# Editing a minibinder against an ArsR family regulator

The target is a bacterial transcriptional regulator of the ArsR family, or possibly one domain of it. Its binding site is a largely helical surface where acidic side chains surround a hydrophobic patch.

Target sequence: MADRKTLIREYKERPKPAGVFQVKNNANGKIYLASSLNVEGSLNKQEFMLSSGAHRNKALQADWKKFGRYQFTFEILQIVKITEDPGFNVKDELSLLEEIWLEELEPVGDKGYNVNEKIREV

The starting minibinder, 78 residues long: MFEELKERLKKILEELGDKVDFIYKRLAKATSFEELKKIVKTFARIFEKILRREGKKKPGLYELYEKFMEIYEEVMSQ

All structures and binding effects here are inferred by computation, not observed in experiments.

Below, residues numbered 78 or higher belong to the target, and lower numbers to the binder. The target's patch includes L96, I100 and W101, bordered by E93, E99, E103 and E104. The binder meets it with helices 2 and 3 and the loop before helix 2.

Each variant is made from the current lead, initially the starting design. Its edits carry forward only if it becomes the new lead.

## F22K and R26K

Q: What would you expect F22K and R26K to do to binding?

A: Probably weaken it greatly. In binder helix 2, F22 rests against target I100, W101 and E104, while R26 forms a salt bridge with E104. The variant cannot be placed reliably. Lysine keeps the charge at 26, so losing the ring at 22 is a plausible but unproven cause.

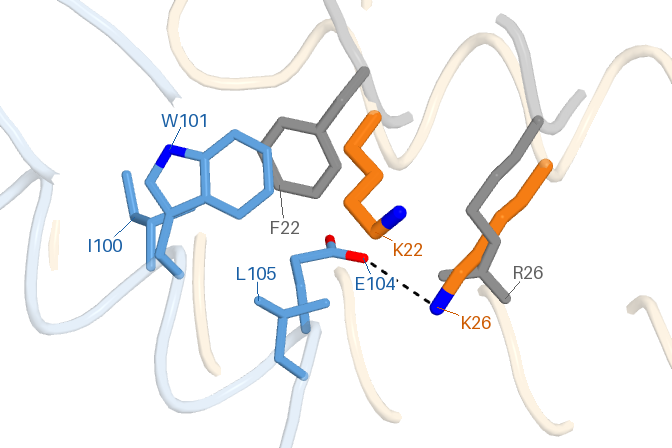
F22K and R26K near target I100, W101 and E104, with old side chains gray, new ones orange and target residues blue. These views use one predicted model apiece and draw its polar contacts as dashes; the text follows the consensus of the predictions, so the two can differ.

## R45E and R53K

Q: What is the expected outcome of R45E and R53K?

A: Probably diminished binding. In helix 3, R45E turns a salt bridge with target E103 into a meeting of negative charges. K53 retains arginine's bridge to E99 and hydrogen bond to S95, but loses the bond to the D92 backbone. Either change could hurt.

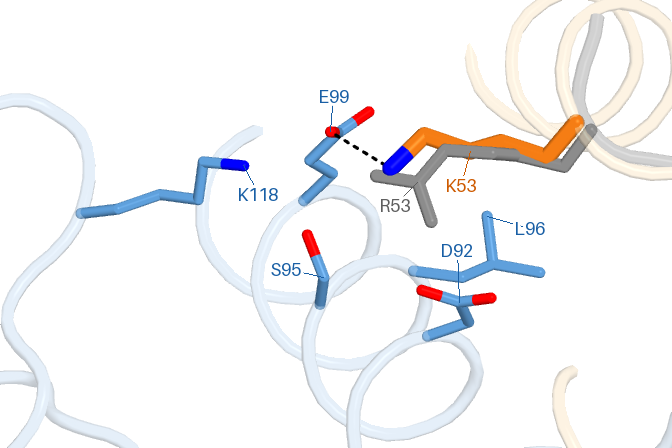
R53K beside target D92, S95, L96 and E99.

## F22I and I50R

Q: What consequence do F22I and I50R have for binding?

A: It is predicted to become much weaker, with no dependable bound structure. Isoleucine lacks F22's broad, flat face. In helix 3, I50 only grazes target L96 and I100, and arginine may bring an unwelcome charge to those hydrophobic residues.

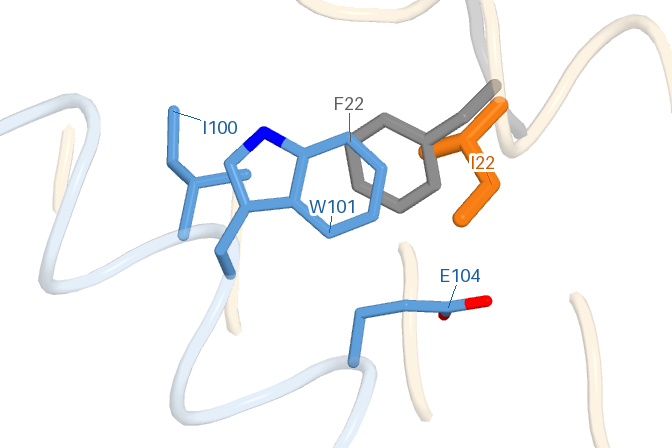
F22I overlaid on the earlier design's pose, near target I100, W101 and E104.

## R45Y and R53T

Q: Are R45Y and R53T together beneficial, detrimental or neutral?

A: Strongly detrimental, by prediction. Helix 3 gives up the arginines that pair with target E103 and E99. The new contacts are uncertain, but less positive charge would plausibly suit this acidic surface poorly.

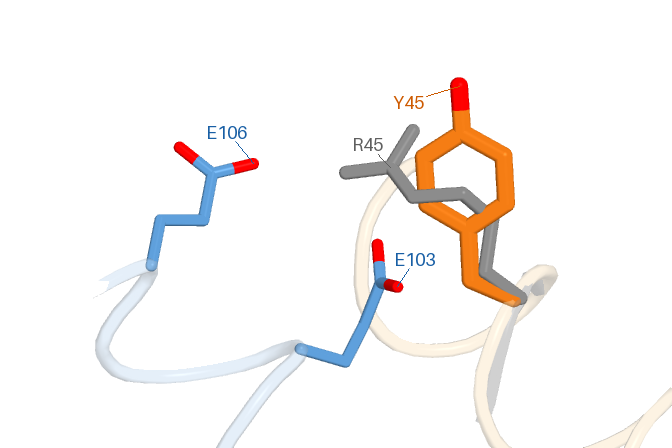
R45Y overlaid on the earlier design's pose, near target E103 and E106.

## I46Y and R53T

Q: How would you expect I46Y and R53T to affect binding, if at all?

A: Probably weaken it sharply, and no convincing complex emerges. I46, in helix 3, fits against target I100 and E103, where tyrosine may be too bulky. Threonine at 53 is uncharged and likely too short to reproduce arginine's hydrogen bonds.

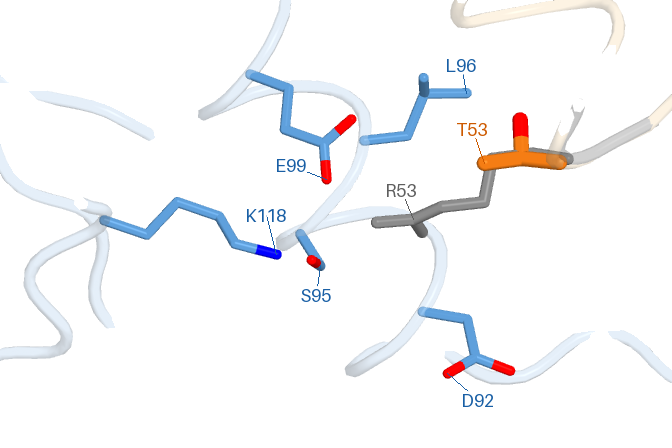
R53T overlaid on the earlier design's pose, near target D92, S95, L96 and E99.

## R45Y and K49I

Q: What outcome is expected from R45Y and K49I?

A: Probably reduced binding. Both new helix 3 residues still touch target E103, and I49 keeps the contact with E99, but the salt bridge from 45 disappears. Binder R52 gains a bridge to E99, apparently too little to offset two lost positive charges.

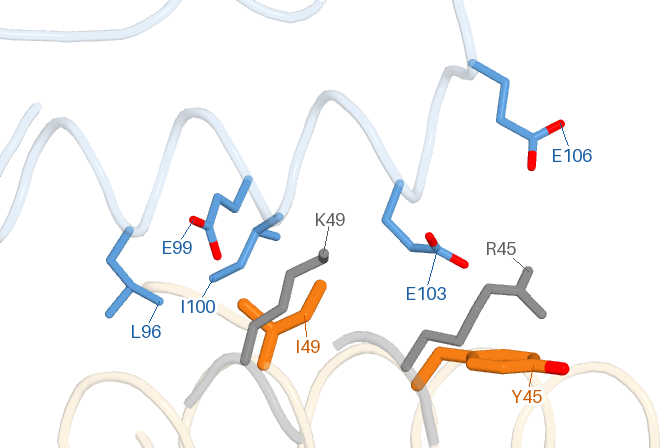
K49I and R45Y beside target E99, I100 and E103.

## D18Y and I46R

Q: What do D18Y and I46R mean for binding?

A: It is predicted to become far weaker, leaving the binder's placement unclear. Loop residue D18 has a backbone hydrogen bond to target Q78 and a salt bridge with K81. Tyrosine cannot form that bridge, while arginine at 46 puts charge where isoleucine met hydrophobic I100.

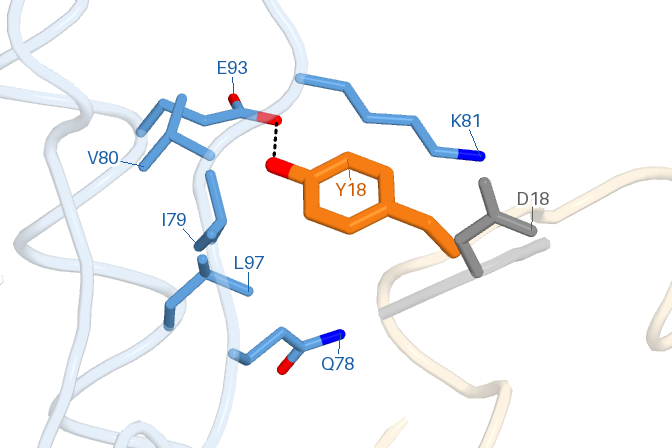
D18Y near target Q78 and K81.

## K19R and F22R

Q: Which label fits K19R with F22R: beneficial, detrimental or neutral?

A: Detrimental, as computed. R19, in the loop, gains a salt bridge with target E93, and R22 gains one with E104. Yet both positions lose contact with I100, and binder D18 loses its bond to Q78. The new charge pairs seem not to repay those losses.

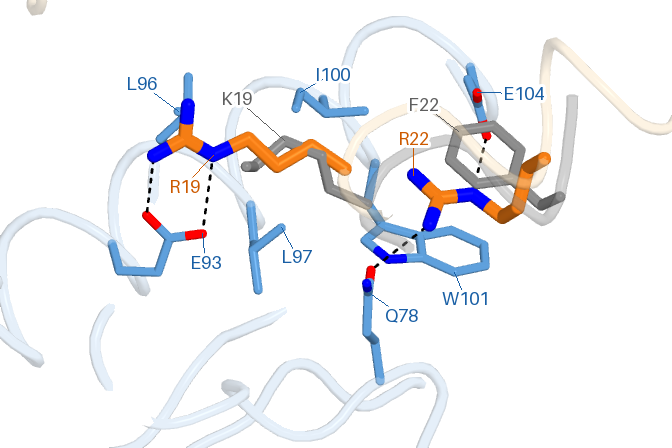
K19R and F22R near target E93, I100, W101 and E104.

## D18E and K19L

Q: What would you expect from D18E and K19L?

A: Probably little change in binding, so the current lead stays. E18 preserves the links to target Q78 and K81, and also leans against K81. L19 keeps lysine's contact with I100 and trades the one with L96 for a backbone hydrogen bond to Q78.

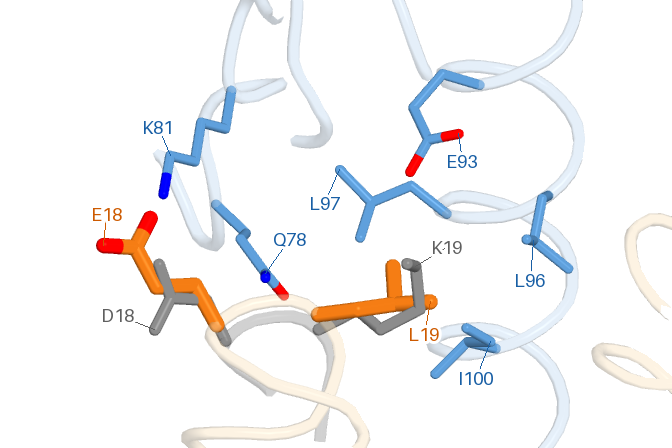
K19L and D18E near target Q78, K81, L96 and I100.

## F22Y and R45Y

Q: What is the likely outcome of F22Y and R45Y?

A: Probably much poorer binding, with no trustworthy bound arrangement. Y22 adds a hydroxyl that may be costly to bury near target I100 and W101, and Y45 lacks the charge that paired with E103.

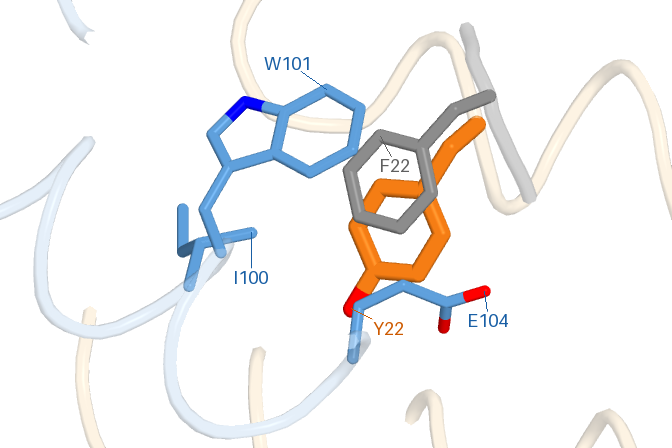
F22Y beside target I100, W101 and E104.

## R26N and R53L

Q: What happens to binding with R26N and R53L?

A: It is predicted to weaken greatly. N26 loses hold of target E104. L53 touches D92 and L96 but gives up arginine's hydrogen bonds and salt bridge. Elsewhere, binder D18, F22 and K49 lose contacts, which gains at I50 and R52 apparently cannot offset.

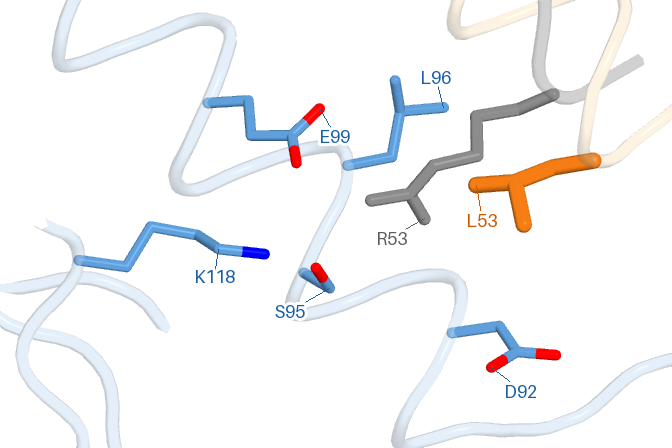
R53L near target D92, S95, L96 and E99.

## K10M and R53H

Q: Is K10M with R53H beneficial, detrimental or neutral?

A: Beneficial, by prediction, and this variant becomes the current lead. H53 sits against target S95 and L96 and hydrogen-bonds to E99, while binder I50 settles onto L96. The compact ring may help by keeping a polar link without arginine's charge near target K118. Position 10, in helix 1, has no lasting target contact before or after, though its contribution cannot be excluded.

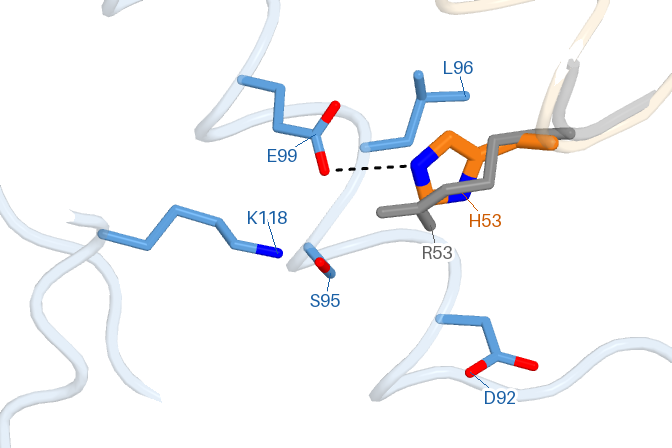
R53H beside target S95, L96, E99 and K118.

## R26N and H53M

Q: What should R26N and H53M do to binding strength?

A: Probably lower it greatly. N26 merely brushes target E104, where arginine made a salt bridge. M53 keeps contact with L96 but loses S95 and the hydrogen bond to E99. Hydrophobic contact seems a poor substitute for these polar links.

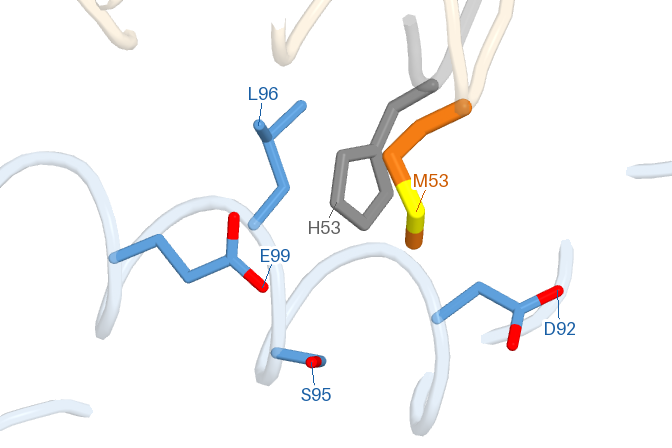
H53M near target S95, L96 and E99.

## F22Y and I46V

Q: What is the expected result of F22Y and I46V?

A: Probably greatly diminished binding. Y22 keeps phenylalanine's target neighbors, the smaller V46 retains I100 but loses E103, and binder R26 no longer lies against E104. These modest changes do not fully explain so large a drop.

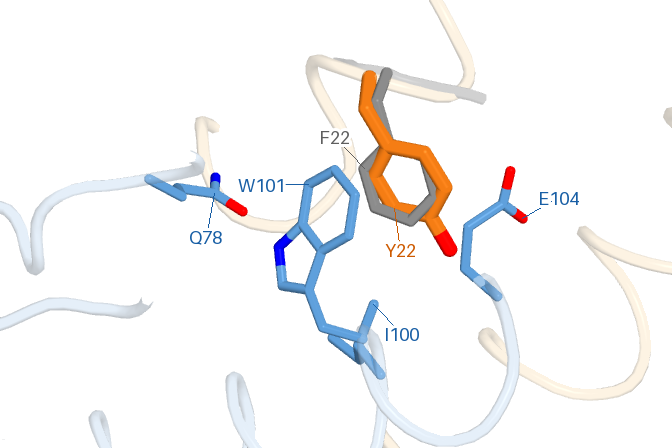
F22Y near target Q78, I100, W101 and E104.

## D18Q and K57T

Q: What consequence do D18Q and K57T have?

A: Binding is predicted to weaken. Neutral Q18 keeps the backbone bond to target Q78 but loses the salt bridge with K81. That seems the likelier cause, since K57T, in helix 3, removes only a glancing contact with G87.

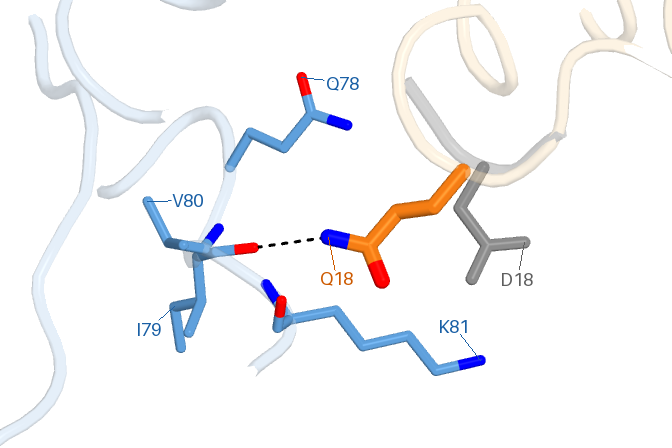
D18Q beside target Q78 and K81.

## H53K and K58N

Q: Would you call H53K with K58N beneficial, detrimental or neutral?

A: Strongly detrimental, as modelled. K53 holds only target L96, losing S95 and E99, so positive charge alone appears insufficient here. Loop position 58 makes no stable target contact in either design.

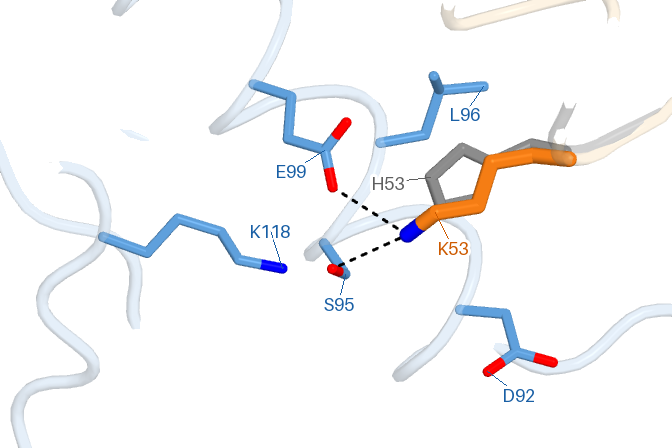
H53K near target S95, L96, E99 and K118.

## E54D and K57E

Q: What, if anything, would you expect E54D and K57E to do to binding?

A: Probably almost nothing, and neither edit is kept. In helix 3, D54 leaves a negative charge beside target E93, just as glutamate did, and E57 loses the faint contact with G87. Binder H53 shifts its hydrogen bond from E99 to the D92 backbone, while I50 comes away from L96.

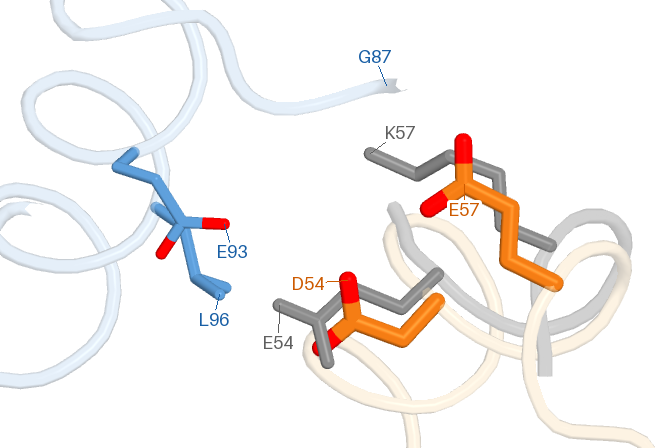
E54D and K57E near target G87, E93 and L96.

## F22R and E54Q

Q: What binding outcome is likely for F22R and E54Q?

A: Probably about unchanged, so the current lead stands. Q54 replaces the like-charge pairing with a hydrogen bond to target E93 and touches L96. R22 loses I100 and forms a salt bridge with E104, while binder R26 and D18 lose their bridges. Gains and losses may cancel.

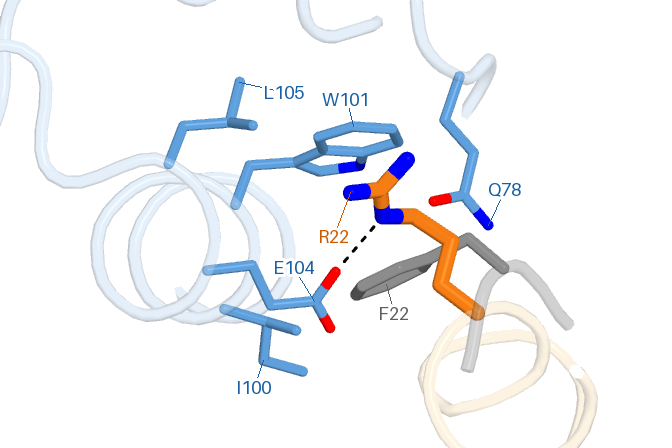
F22R beside target I100, W101 and E104.

## K19L and E54H

Q: What effect do K19L and E54H have on binding?

A: It is predicted to become stronger, making this variant the current lead. H54 hydrogen-bonds to target E93, where glutamate presented a like charge. L19 stays against I100 and again exchanges L96 for a backbone bond to Q78. Because K19L with D18E changed little, relief of repulsion at 54 is a tempting explanation, though neither edit is tested alone.

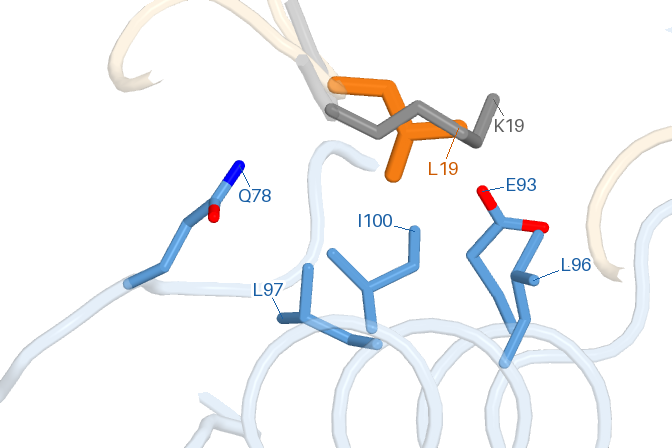
K19L near target Q78, L96 and I100.

## The design with K10M, K19L, R53H and E54H

The best design overall carries these four edits: MFEELKERLMKILEELGDLVDFIYKRLAKATSFEELKKIVKTFARIFEKILRHHGKKKPGLYELYEKFMEIYEEVMSQ

It is predicted to bind far better than the start, and its interface is modelled with confidence. The final model also shows salt bridges from binder K49, R52 and K58 to target E103, E99 and D85, respectively.

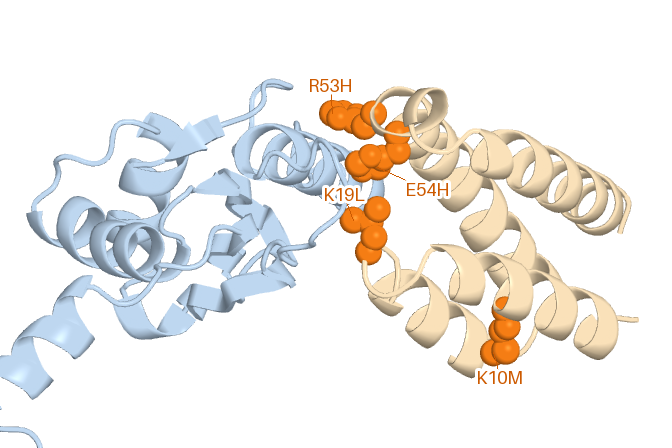
The final complex, with the target pale blue, the binder pale orange and side chains that differ from the start as orange spheres.

## What this target wants

Since the edits come in pairs, preferences at single positions remain inferences. The predictions favor hydrophobic cover for target I100 from binder L19, F22 and I46, with F22 also meeting W101. Around that center they favor complementary charges: an acid at binder position 18 for target K81, and arginines at 26 and 45 for E104 and E103. At 53 and 54 they favor histidines that hydrogen-bond to target E99 and E93.

They disfavor variants that remove the charges at 18, 26 or 45, replace I46, or put threonine, leucine, methionine or lysine at 53. An acid at 54 appears worth avoiding too. F22 looks best left alone, as only arginine, paired with E54Q, replaces it without a predicted loss.